# A nanobody against methane monooxygenase regulatory protein B

The starting design is a nanobody (VHH) of 123 residues with no well-defined position on its target, methane monooxygenase regulatory protein B from Methylosinus trichosporium. All structures here, and the effect of every mutation, are computed rather than measured.

Target sequence: SSAHNAYNAGIMQKTGKAFADEFFAEENQVVHESNAVVLVLMKSDEIDAIIEDIVLKGGKAKNPSIVVEDKAGFWWIKADGAIEIDAAEAGELLGKPFSVYDLLINVSSTVGRAYTLGTKFTITSELMGLDRALTDI

Starting nanobody: DVQLVESGGGLVQPGGSLRLSCVASGFTVSSYRVGWVRQAPGKGLEWVSDIKPDGTASYADSVKGRFAISRDNAKNTLYLQMNRLKPEDTAVYYCARHSDFLGISLGDYFHIAGQGTQVTVSS

Residues are numbered sequentially along each chain, not by an antibody scheme. Mutations are always in the binder, and each variant is made from the best design so far, called the parent.

## F101Y/Y109F

One ring gains a hydroxyl and another loses one, and neither old residue has contacts that can be assigned. Predicted affinity stays as poor as the parent's. The variant also fails to settle on the target, and the starting design is kept.

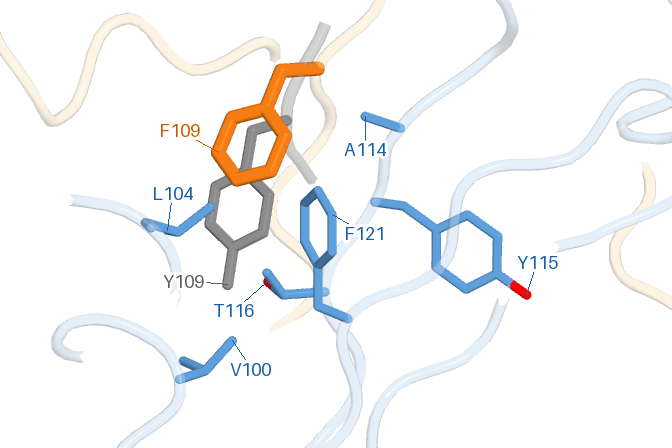
Y109F, with the old side chain in gray, the new one in orange, and target residues including L104, Y115 and F121 in blue. Dashes in these pictures mark polar contacts in a single prediction; the text goes by what most predictions agree on, which may be fewer bonds.

## F110Y

A hydroxyl is added to F110, which has no defined partner. With F110Y applied, binding is expected to remain just as poor. No reliable pose emerges, so the parent stays.

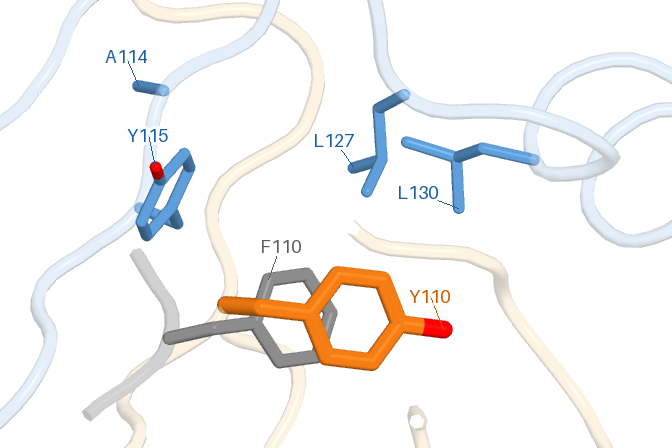
F110Y beside target A114, Y115, L127 and L130.

## L102P/H111Y

Proline and tyrosine replace two residues whose contacts are likewise undefined. The pair reinforces the predicted interaction, and this variant becomes the parent. The binder now takes a definite pose, although P102 only grazes target V107 and Y111 only brushes target T116. Proline may stiffen the loop in a useful shape, but the two effects cannot be separated.

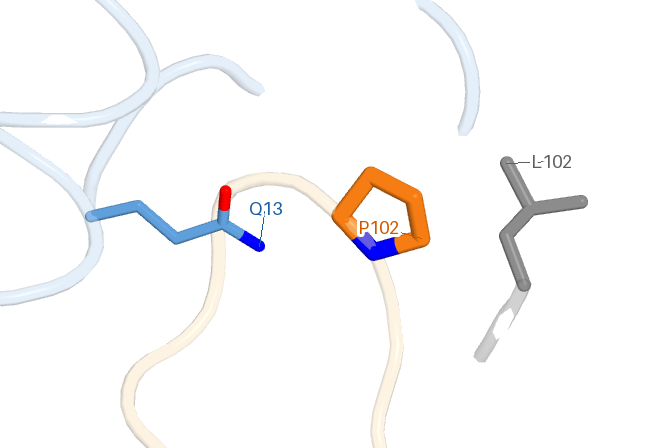
L102P near target Q13, with the old binder laid onto the new pose.

## Y109D

Aspartate replaces Y109, which lies against target L104, A114, Y115, T116 and F121 and hydrogen-bonds to T116. The mutation yields a binder predicted to grip less firmly than the parent, and it is dropped. The defined pose is lost, probably because a short, charged side chain cannot cover this largely hydrophobic patch.

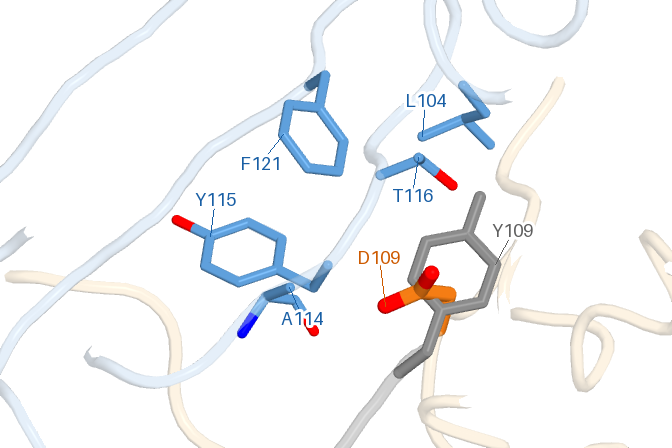
Y109D among target L104, A114, Y115, T116 and F121.

## P102M

Flexible methionine replaces P102, which is in marginal contact with target V107. The result is modelled as a looser binder, so proline stays. Again no reliable pose remains, suggesting that proline matters more for its restraint of the backbone than for that light contact.

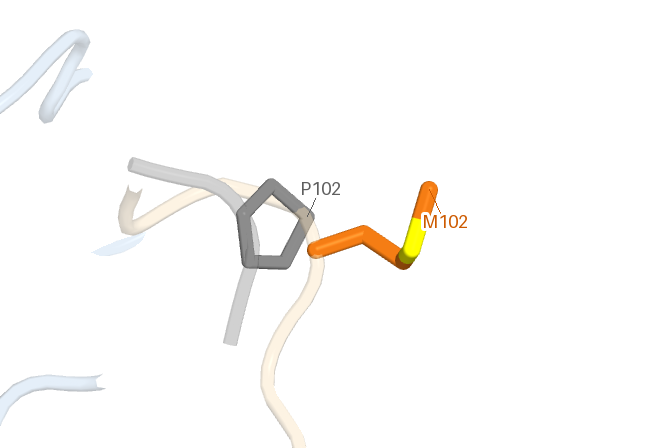
P102M, with the old binder laid onto the new pose and no target residue close enough to draw.

## F101L/F110M

Two rings give way to nonaromatic hydrophobic side chains. F101 rests on target Y101, L104 and I105, while F110 meets target Y115 and L127 and forms backbone hydrogen bonds with target A114 and T116. Predicted affinity improves, and both mutations are carried forward.

In a shifted pose, L101 touches only target L104, and binder G103 loses its backbone bond to target S109. M110 keeps the contacts of F110, including the pairing with the target strand. Methionine may fit there more easily than a rigid ring, though the contacts alone do not explain the gain.

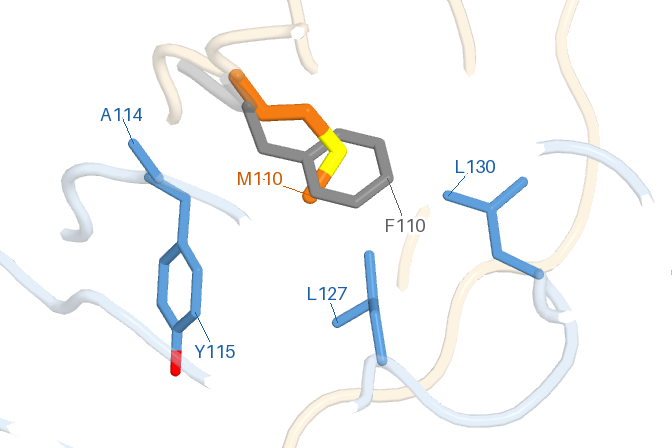
F110M beside target A114, Y115, L127 and L130.

## Y109F

This mutation removes the hydroxyl of Y109, a residue that contacts target A114, Y115, T116 and F121 and hydrogen-bonds to T116. With Y109F applied, predicted binding is roughly maintained, and the parent is kept.

Phenylalanine covers the same residues without the hydrogen bond. As the pose shifts, binder I112 loses its backbone bonds and binder R33 reaches target S1. The ring appears to matter more than the hydroxyl.

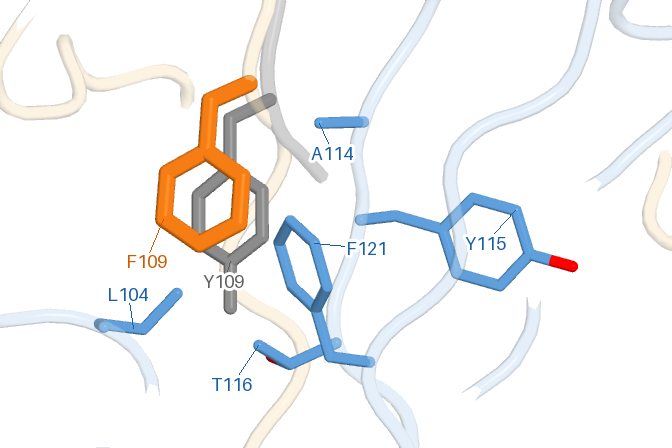
Y109F among target L104, A114, Y115, T116 and F121.

## S105K/G107I

Lysine and isoleucine replace two small loop residues that make no lasting contact with the target. Together they undermine the modelled interaction and are discarded.

K105 skims target S108 and I107 meets target Y7 and I11, but the pose moves, and binder L101, I104 and Y111 lose their packing. The new contacts seem a poor exchange for the old ones.

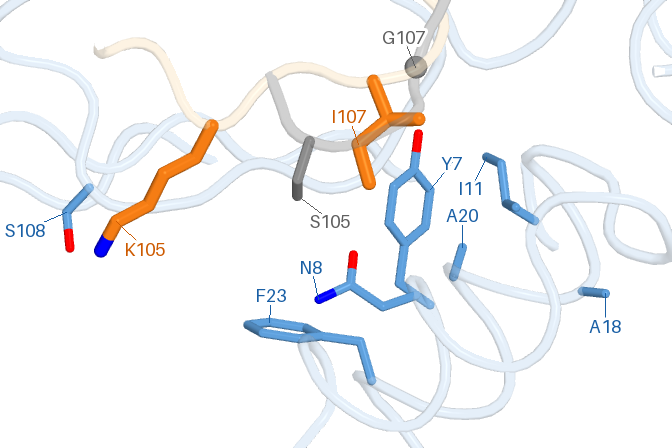
S105K/G107I with nearby target residues including Y7, I11 and S108.

## Y109D in the L101/M110 background

Aspartate again replaces Y109, here lying on target A114, Y115, T116 and F121. This yields a binder expected to hold far less firmly than the parent, which stays. No defined pose survives. Since phenylalanine is tolerated, the likely causes are the missing ring and the cost of burying a charge.

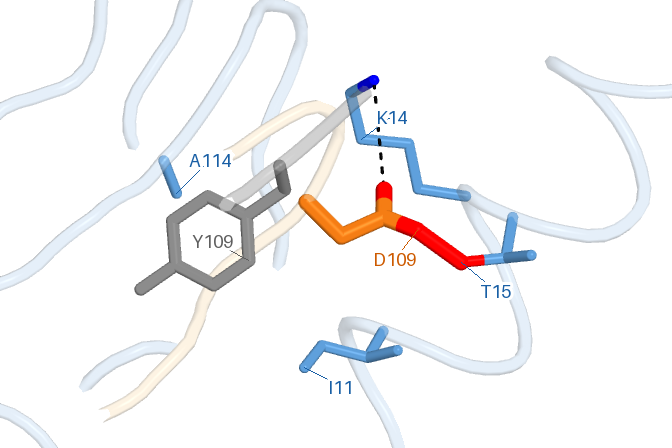
Y109D near target I11, K14, T15 and A114, with the old binder laid onto the new pose.

## I112F

Phenylalanine replaces I112, which touches target L117 and pairs its backbone with target T116 and G118. The variant is computed to be a looser binder and is set aside.

F112 lies instead on target Y101, L104 and T116, and in the altered pose binder Y109 loses contacts with the target strand. The β-branched isoleucine probably supports strand pairing better than a ring that draws the binder elsewhere.

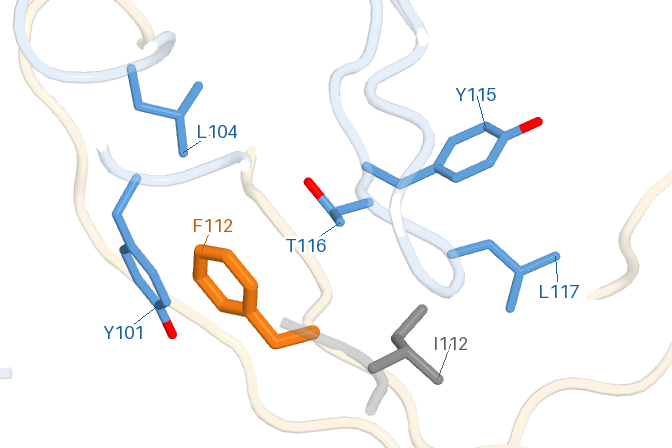
I112F with target Y101, L104, Y115, T116 and L117.

## L101W/S105R

Tryptophan replaces L101, which touches target L104, and arginine replaces S105, which has no steady partner. Predicted affinity slips slightly, and the parent is retained.

W101 covers target Y101, L104 and I105 and hydrogen-bonds to the L104 backbone. R105 forms a salt bridge with target D136, and its backbone bonds to target Y7 and T110. The pose shifts, and binder W47 leaves target G129. The richer contacts do not explain the small decline.

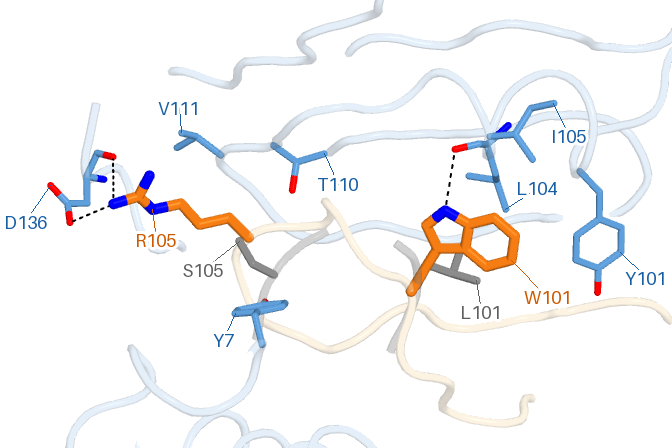
L101W/S105R with target residues including Y101, L104, T110 and D136, the old binder laid onto the new pose.

## P102W/Y109L

Tryptophan replaces P102, which grazes target V107, and leucine replaces Y109 on the patch around target Y115 and F121. With both applied, binding is predicted to be reduced, and neither is kept.

W102 scarcely reaches target I105, while L109 stays on the patch but loses target T116. In the shifted pose, binder L45, E46 and W47 lose contacts with target L127 and M128. Loss of the proline, the aromatic ring or both could be responsible.

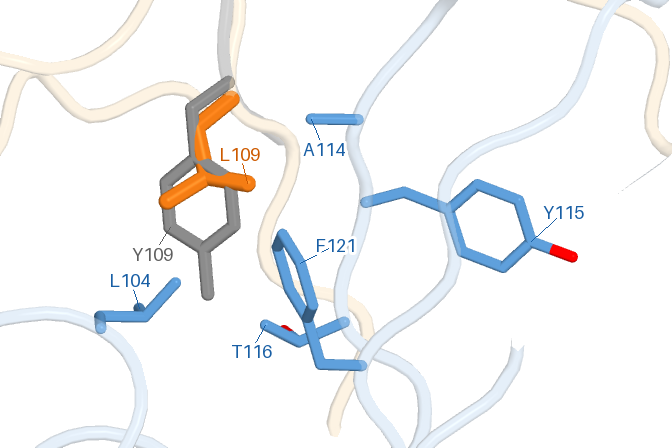
Y109L among target L104, A114, Y115, T116 and F121.

## M110F

Phenylalanine returns in place of M110, which sits on target Y115 and L127 and pairs with the target strand. The reversal weakens the predicted interaction, so methionine stays.

F110 has the same partners, but the pose shifts, parting binder L101 from target L104 and binder I104 from target A114. This isolates a benefit of methionine, perhaps because its flexibility lets the neighboring loop seat better.

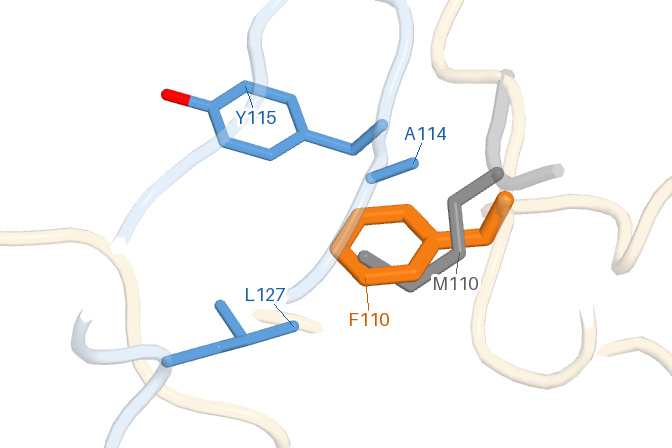
M110F beside target A114, Y115 and L127.

## L106F

Phenylalanine replaces L106, which has no persistent target contact. The mutation yields a binder predicted to grip slightly more firmly, and this becomes the parent.

F106 has no steady partner either. Binder L101 gains target F121 while binder I104 loses target A114, so the small benefit is probably indirect.

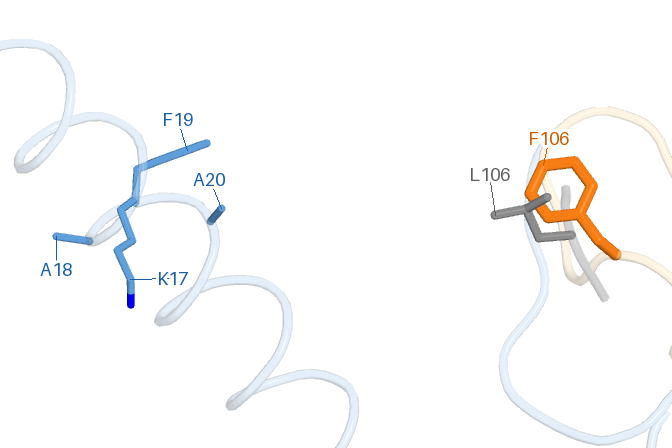
L106F with target K17, A18, F19 and A20.

## V29F

V29, in the first antigen-binding loop and without steady target contact, becomes phenylalanine. The result is modelled as a tighter binder and is carried forward.

F29 also makes no lasting contact, but the pose adjusts: binder I112 gains packing on target T116, and binder W47 leaves target G129. The larger residue may act through the nanobody's internal packing.

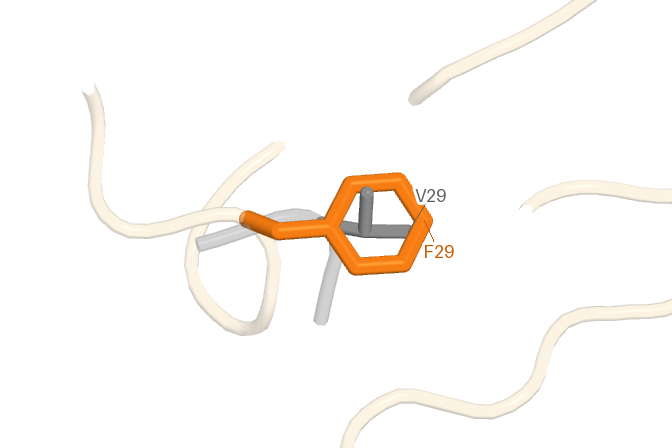
V29F, with the old binder laid onto the new pose and no target residue close enough to draw.

## Y111M

Methionine replaces Y111, which leans on target T116. Predicted affinity falls below the parent's, and tyrosine is kept.

M111 turns to target Y101, and binder I112 loses its packing on target T116. New hydrogen bonds from the first loop to target S1, S2 and N5 apparently do not compensate. The tyrosine may help hold this segment against the strand.

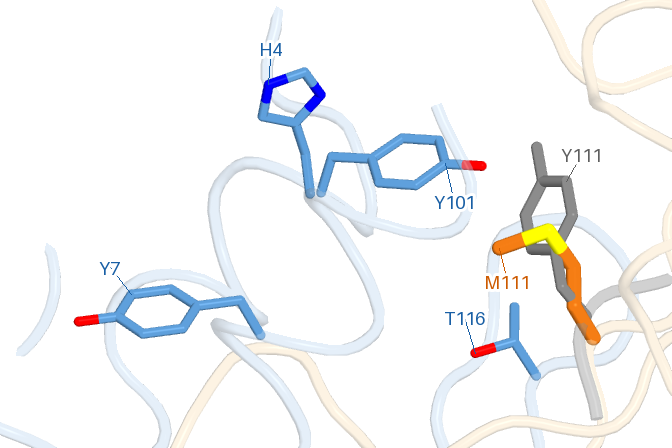
Y111M with target H4, Y7, Y101 and T116.

## G26Q/P102Y

Glutamine replaces G26, which has no steady partner, and tyrosine replaces P102. In this parent the proline lies against target V107 and S108, and its backbone hydrogen-bonds to target T110. The pair undermines the computed interaction and is dropped.

Q26 finds no partner, Y102 only brushes target Q13, and binder L101 loses target L104 and F121. Removal of proline is the likelier cause, given P102M, although G26Q is not tested alone.

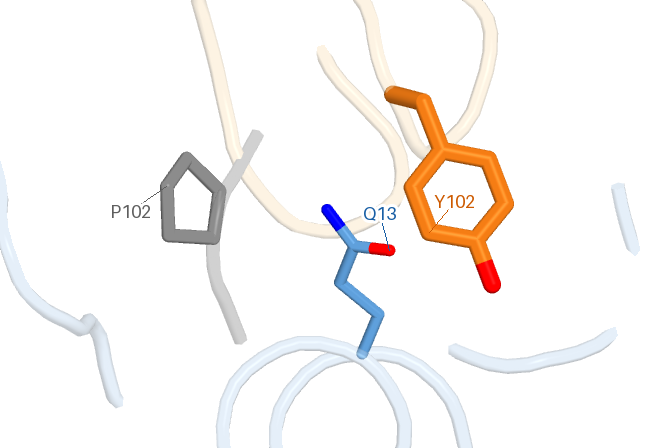
P102Y near target Q13, with the old binder laid onto the new pose.

## I104F

Phenylalanine replaces I104, which rests on target T110 and A114. This yields a binder expected to grip less firmly, and the parent stands.

F104 keeps those partners and adds target L104, V107 and F121. However, the pose shifts, binder L101 loses target L104 and F121, and binder I112 loses packing on target T116. The ring seems to compete for a surface that the binder already covers.

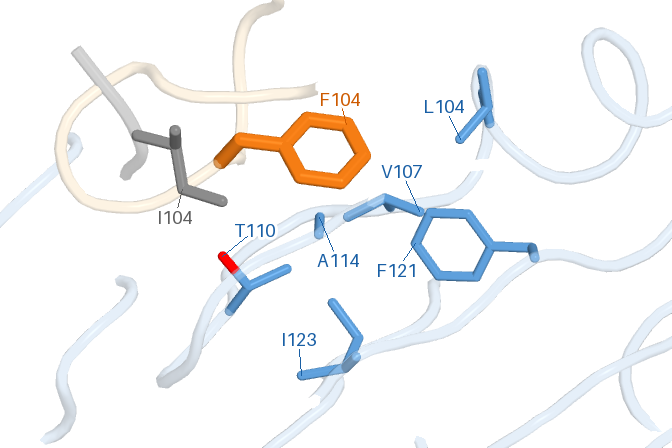
I104F with target residues including L104, V107, T110, A114 and F121, the old binder laid onto the new pose.

## V29F/F101L/L102P/L106F/F110M/H111Y

The best design carries these six mutations. It has a well-defined modelled interface and is predicted to bind far better than the starting nanobody.

Final nanobody: DVQLVESGGGLVQPGGSLRLSCVASGFTFSSYRVGWVRQAPGKGLEWVSDIKPDGTASYADSVKGRFAISRDNAKNTLYLQMNRLKPEDTAVYYCARHSDLPGISFGDYMYIAGQGTQVTVSS

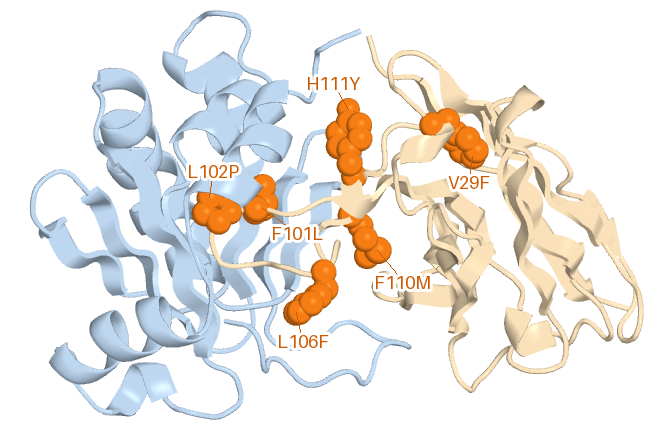
The final complex, with the target in pale blue, the binder in pale orange and the side chains that differ from the start as orange spheres.

## What this target wants from a binder

The predictions favor a binder that pairs its backbone with target A114, T116 and G118 through positions 110 and 112, and covers the adjoining hydrophobic surface. Position 109 does best with an aromatic ring, with or without a hydroxyl. Methionine is preferred to phenylalanine at 110, tyrosine to methionine at 111, and isoleucine to phenylalanine at 112.

Earlier in the loop, the favored arrangement has proline at 102 and medium-sized aliphatic residues at 101 and 104. Phenylalanine at 29, and marginally at 106, seems to help indirectly. Around this core, binder L45, E46 and W47 meet target Y115, M128 and L130, and binder D108 forms a salt bridge with target R132, though no variant tests these positions.

The predictions argue against aspartate at 109, against replacing P102, and against bulkier residues that gain new contacts while displacing established ones.